Designing a minibinder against Helicobacter suis beta-lactamase

Target sequence: MGSAEGYFSLGVMYHDGQGIGKNYQKALQYYQKAANMGSALAYNNLAIMYHDGQGVVKDYQKAMEYYKKAADMGLASAYFNLGLMYHNGQSVGKDYQKALRYYRKAANGGVATAYHNLAIMYAKGQGVQKDLQKAKEYVKKACKIGYAERVTISRIVKLSSVIFL

Starting binder: MISINEMKRKLEKAVYELAMEAYKIEDKTPEELKKLEKEDIKYLKKIKEDWKKENGENSKELEEFLEDKIEDLRDIYEILSSED

All structures and outcomes here were computed, and none was checked by experiment.

1. Where Asp72→Asn was made, the binder's predicted affinity was preserved. Both side chains, on binder helix 3, rested against target Ile120. The salt bridge to target Lys124 became a hydrogen bond, suggesting that a neutral polar partner sufficed. The starting design remained the reference.

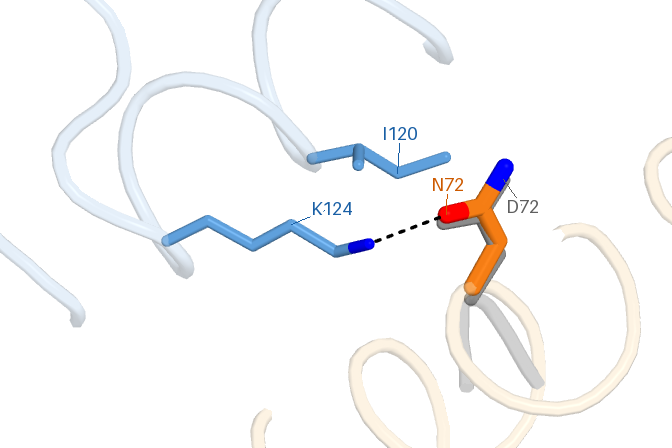
Asp72→Asn beside target Ile120 and Lys124, with the old side chain gray, the new one orange and target residues blue. In every panel, a dashed line is a polar contact in that particular model; the text counts only contacts that most of the models share.

2. In the presence of Glu83→Arg + Asp84→Tyr, predicted binding appeared diminished. Both acidic residues of the binder's tail had grazed target Lys136. Losing negative charge near that lysine may have hurt, but the mutant could not be placed reliably, so its contacts were unknown. It was dropped.

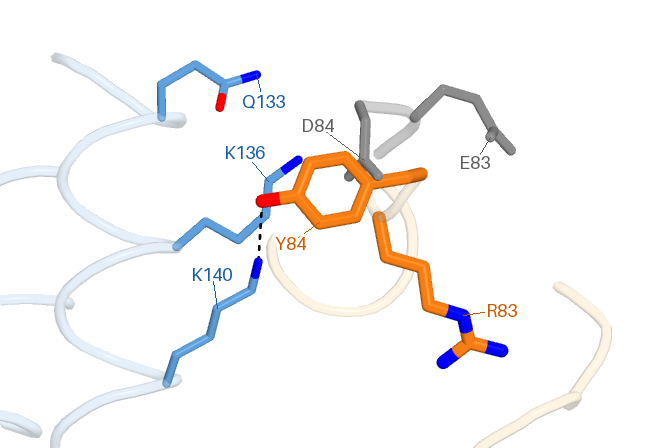
Glu83→Arg + Asp84→Tyr near target Gln133, Lys136 and Lys140.

3. Ser3→Tyr + Ile76→Met + Ile79→Tyr on this target: probable impairment, by prediction. On helix 3, Ile76 had lain against target His116 and Ile120, and Ile79 against Ala135, Lys136 and Val139, whereas Ser3 was peripheral. Longer side chains may have fitted this largely nonpolar surface poorly, though no dependable complex emerged. The reference stayed.

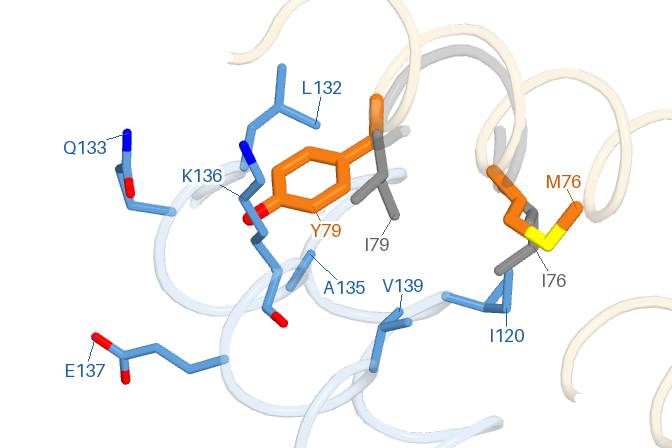
Ile76→Met + Ile79→Tyr, overlaid on the earlier design's pose, near target Ile120, Ala135, Lys136 and Val139.

4. In this model, Arg9→His appeared to leave the binder no better or worse at binding. Arg9, on helix 1, had formed a salt bridge with target Asp52, which a shorter, mostly neutral histidine would struggle to reproduce. The mutant's placement was uncertain, so contacts could not explain the tie. Arg9 was kept.

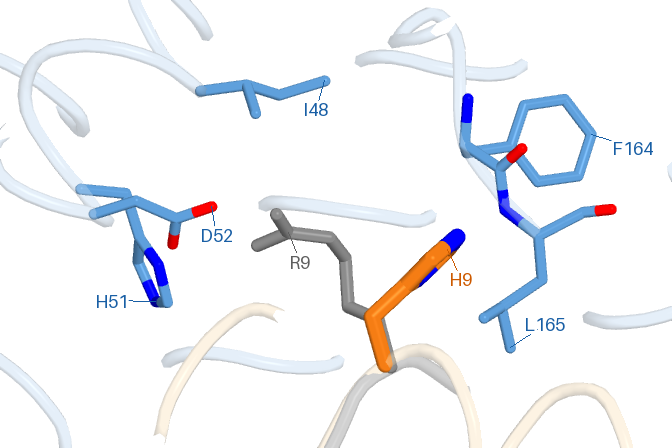
Arg9→His, overlaid on the earlier design's pose, near target Ile48, His51 and Asp52.

5. Predicted binding strength for Glu12→Asp + Ile79→Phe seemed lower than for the reference. Binder Glu12 had only brushed target Leu84 and Asn88, making the loss of Ile79's packing the likelier cause. An aromatic ring might have been too bulky there, but the mutation was not isolated and the binding geometry was unresolved. Neither was retained.

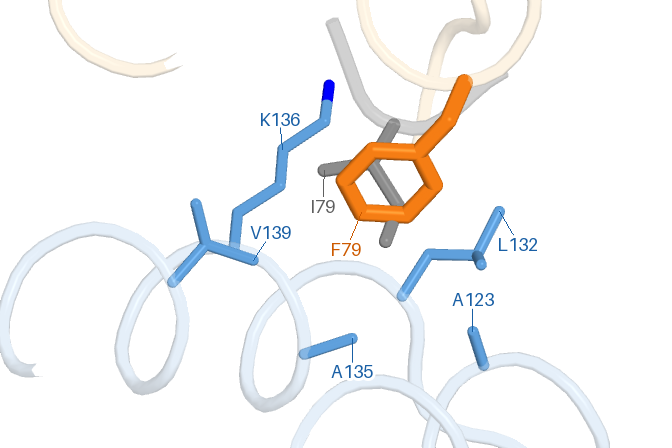
Ile79→Phe near target Ala123, Leu132, Ala135, Lys136 and Val139.

6. Status of Asn5→Glu + Lys24→Phe: predicted affinity greatly improved over the reference. Like Asn5, binder Glu5 hydrogen-bonded to target Tyr60, but it traded contacts with His51 for a salt bridge to Lys58, despite sitting near the like-charged Asp52. Further along helix 1, Lys24 had made no lasting contact, whereas Phe24 settled against target Cys143 and Tyr147. Either the new ion pair or the added hydrophobic contact could have driven the gain. This mutant became the reference.

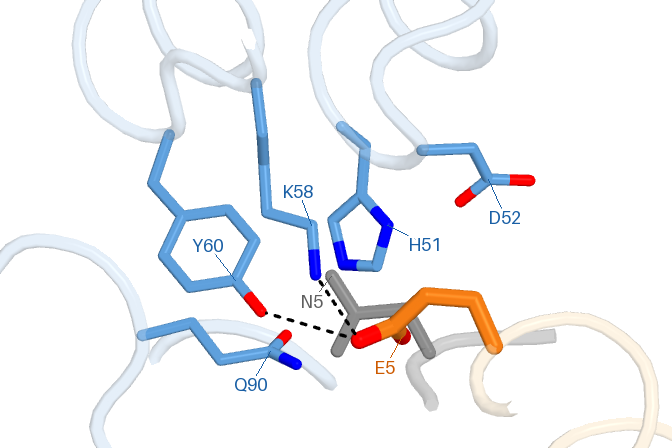
Asn5→Glu among target His51, Asp52, Lys58 and Tyr60.

7. Where Glu6→Gln + Glu17→Gln + Met20→Val were made, predicted affinity climbed. Binder position 6 stayed marginal. Gln17 gave up a salt bridge to target Arg150 and lay against Val151 and Ile153 instead. Val20 also left Arg150 but still touched Cys143 and Gly146. Meanwhile, binder Tyr16 gained packing against target Ala142 and a hydrogen bond to the Gly146 backbone. The compact valine may have let helix 1 seat more snugly, although credit could not be divided. All three were carried forward.

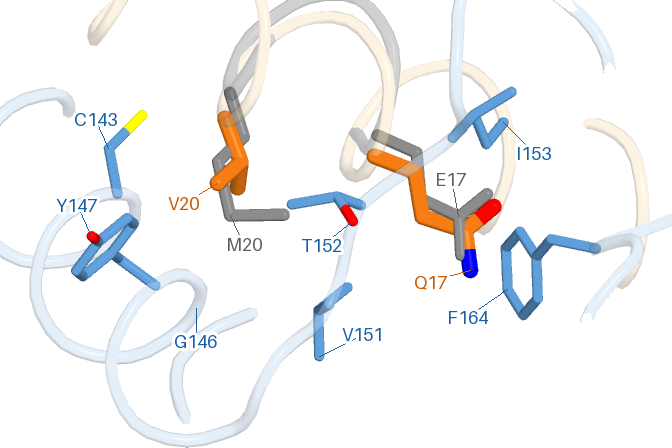
Glu17→Gln + Met20→Val near target Cys143, Gly146, Val151 and Ile153.

8. With Arg9→Lys + Tyr16→Ser, predicted binding appeared sharply diminished. Binder Arg9 had engaged target His51 and Asp52. Tyr16 had nestled among target Thr113, His116, Ala142 and Val151 while hydrogen-bonding to the Ala142 and Gly146 backbone. Lysine preserved the charge, but serine was far too small to replace the ring, making it the stronger suspect. No trustworthy complex was obtained, and the reference stood.

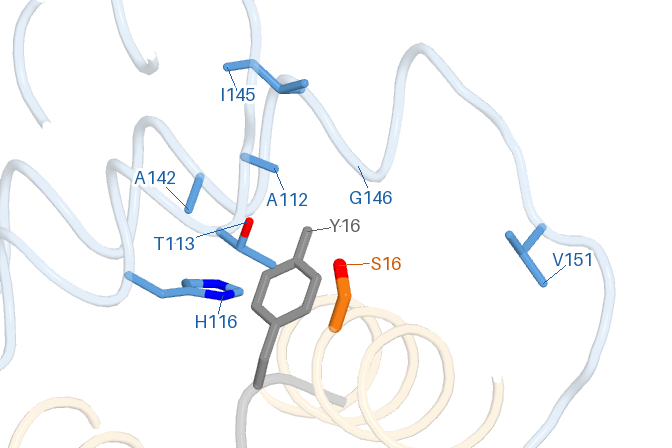
Tyr16→Ser near target Thr113, His116, Ala142, Gly146 and Val151.

9. Glu21→Gln + Tyr43→Leu + Glu78→Lys: a probable large impairment in the model. Binder Glu21 had held target Arg155 through a salt bridge and a backbone hydrogen bond, while neutral Gln21 merely skimmed Arg150. On helix 2, Leu43 lost the tyrosine's contact with target Ile153, and on helix 3, Lys78 drew away from Leu132. Several supports went together, so none could be singled out. The mutant was discarded.

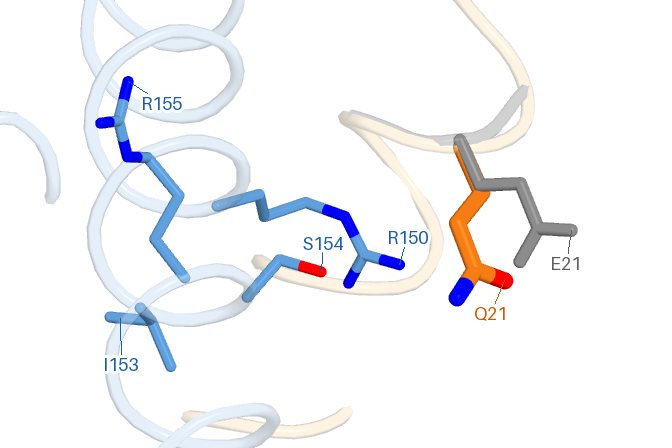
Glu21→Gln near target Arg150, Ile153, Ser154 and Arg155.

10. In this model, Ala19→Gly + Val20→Met + Gly56→Pro appeared to leave the binder worse at binding. The restored Met20 touched target Cys143 and Gly146 as valine had, but binder Tyr16 lost its hydrogen bond to Gly146, consistent with a smaller neighbor suiting it. Gly19 could also have loosened helix 1, while loop position 56 stayed clear of the target. The reference was unchanged.

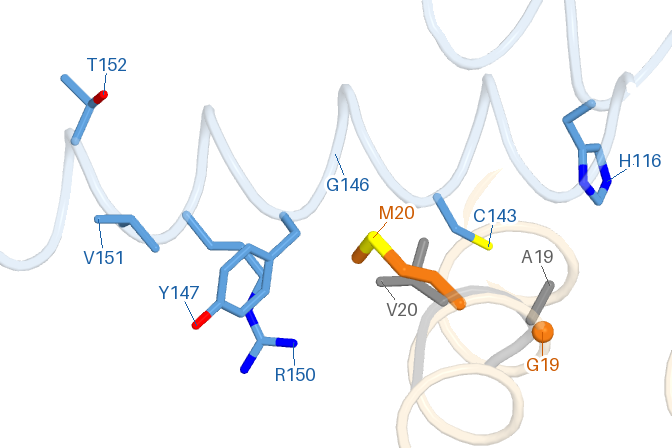
Ala19→Gly + Val20→Met near target His116, Cys143 and Gly146.

11. Predicted binding strength for Asp75→Thr seemed higher than for the reference. Threonine still leaned on target Lys124 but surrendered the salt bridge and the contact with Ala123. Along the same helix, Ile76 gained packing against target Ile120 and Ile79 against Ala119, while Glu78 eased off Leu132. Better nonpolar packing plausibly outweighed one ion pair, especially with binder Asp72 available for Lys124. This became the reference.

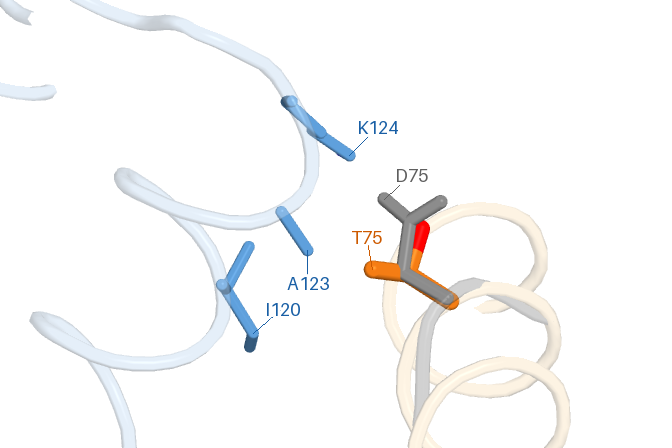
Asp75→Thr beside target Ile120, Ala123 and Lys124.

12. Status of Ser82→Val: predicted affinity retained from the reference. This tail residue kept its hydrogen bond to target Lys136, which used the binder's backbone and so did not require serine. Valine added packing against target Leu132 and Lys136, without evident benefit. Ser82 stayed.

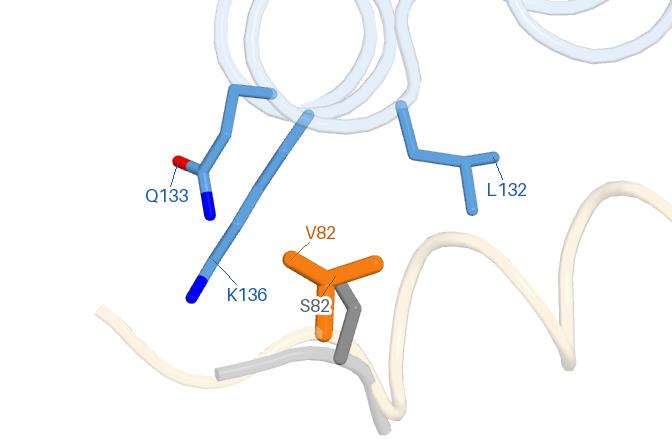
Ser82→Val near target Leu132, Gln133 and Lys136.

13. Where Ala14→Met + Tyr16→Met + Ile79→Tyr were made, predicted affinity fell steeply. Binder Ala14 had scarcely reached target Ile153, but the other two were extensively packed. Methionine lacked Tyr16's ring and hydroxyl, and tyrosine may have crowded Ile79's site between target Ala119, Ala123, Ala135 and Val139. The mutant's position was too uncertain to check either idea, and it was set aside.

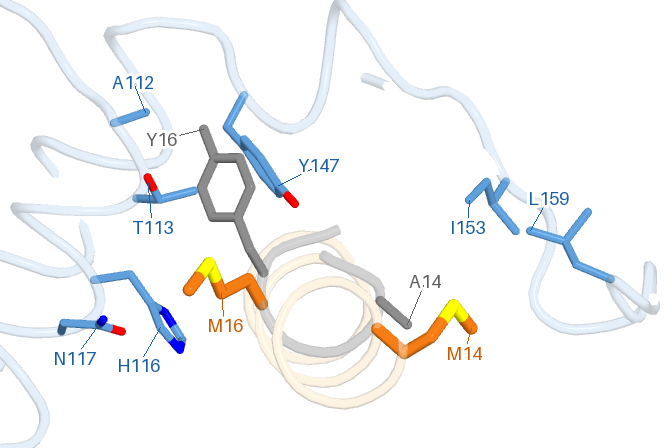
Ala14→Met + Tyr16→Met near target Ala112, Thr113, His116 and Ile153.

14. In the presence of Glu21→Leu + Ile25→Leu + Glu78→Tyr, modelled binding appeared diminished. Binder Leu21 still touched target Ile153 and Arg155 but could form neither the backbone hydrogen bond to the former nor the salt bridge to the latter. Leu25 made no stable contact, and Tyr78 gained one with target Leu132. As with Gln21, the result suggested that this site favored a carboxylate. None was adopted.

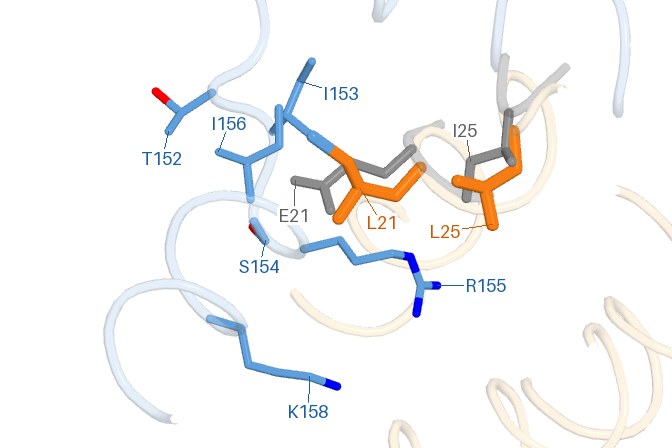
Glu21→Leu + Ile25→Leu near target Thr152, Ile153 and Arg155.

15. Arg9→Gln + Glu71→Leu + Glu78→Asp: probable impairment, as computed. Binder Gln9 lost the hydrogen bond to target His51 and the salt bridge to Asp52, while positions 71 and 78 remained peripheral. At target Lys136, the binder's tail exchanged Asp84's salt bridge for a hydrogen bond from Ser82. Losing arginine may have contributed, though the earlier histidine tie argued for caution. The reference held.

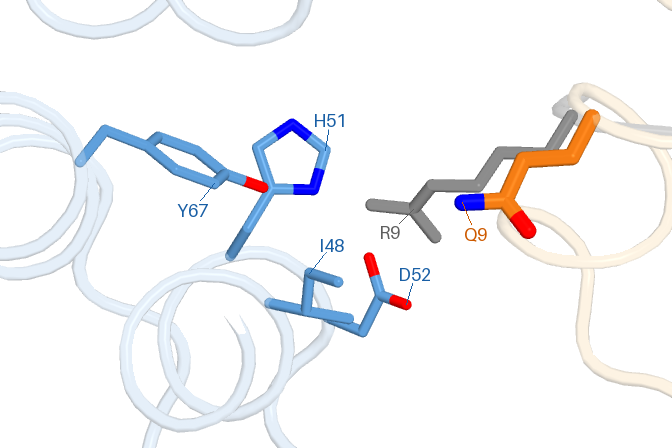
Arg9→Gln near target Ile48, His51, Asp52 and Tyr67.

16. In this model, Arg9→Leu + Tyr16→Trp + Gln17→Leu appeared to leave the binder much worse at binding. Binder Leu9 and Leu17 both disengaged. Trp16 still contacted target Ala112, Thr113 and His116 but lost tyrosine's two backbone hydrogen bonds. Binder Glu21 also let go of target Ile153, and Ile76 of Ile120. The larger ring may have disturbed the fit across both helices, but it was not tested alone. This mutant was dropped.

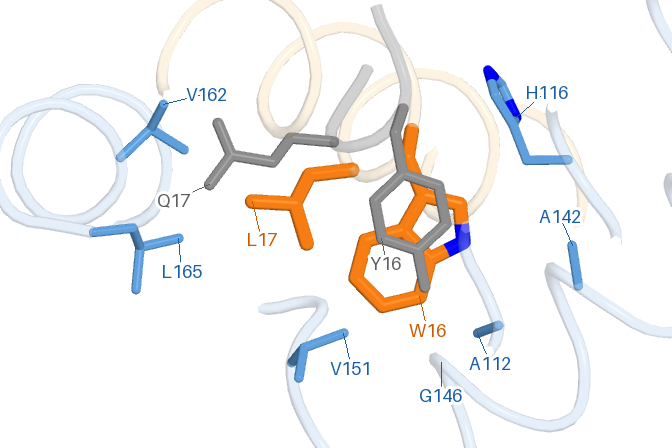
Tyr16→Trp + Gln17→Leu near target Ala112, His116, Ala142, Gly146 and Val151.

The best design overall was mutant 11, carrying Asn5→Glu + Glu6→Gln + Glu17→Gln + Met20→Val + Lys24→Phe + Asp75→Thr. Its interface was modelled with confidence, and its predicted binding was far better than the starting binder's.

Final binder: MISIEQMKRKLEKAVYQLAVEAYFIEDKTPEELKKLEKEDIKYLKKIKEDWKKENGENSKELEEFLEDKIEDLRTIYEILSSED

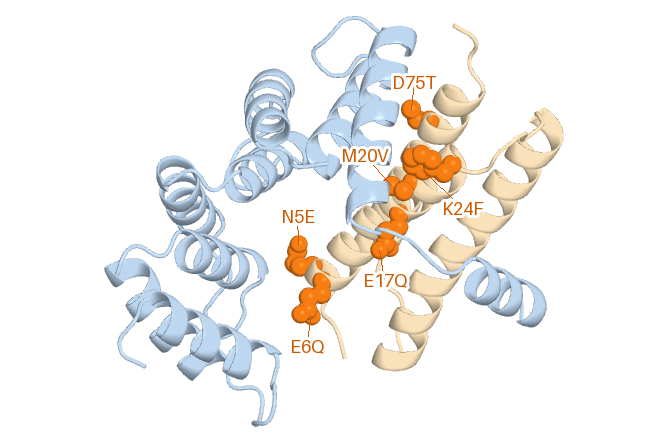
The final complex, with the target pale blue, the binder pale orange and side chains that differ from the start as orange spheres.

On binder helix 1, the predictions favored Tyr16, with its ring against target His116 and its hydroxyl able to reach the backbone at Ala142 and Gly146. They also favored compact Val20 and aromatic Phe24 around target Cys143, and neutral Gln17 against Val151 and Ile153. Helix 3 did best with branched, nonpolar Ile76 and Ile79, and with threonine rather than aspartate at 75.

The favored charges were binder Glu21 facing target Arg155, Glu5 facing Lys58 and, less certainly, Arg9 facing Asp52. Position 72 accepted an acid or an amide, and 82 serine or valine. The predictions argued against replacing Tyr16, neutralizing Glu21, putting an aromatic at 79 or stripping the tail's acids, although each of those warnings came from mutants with several changes.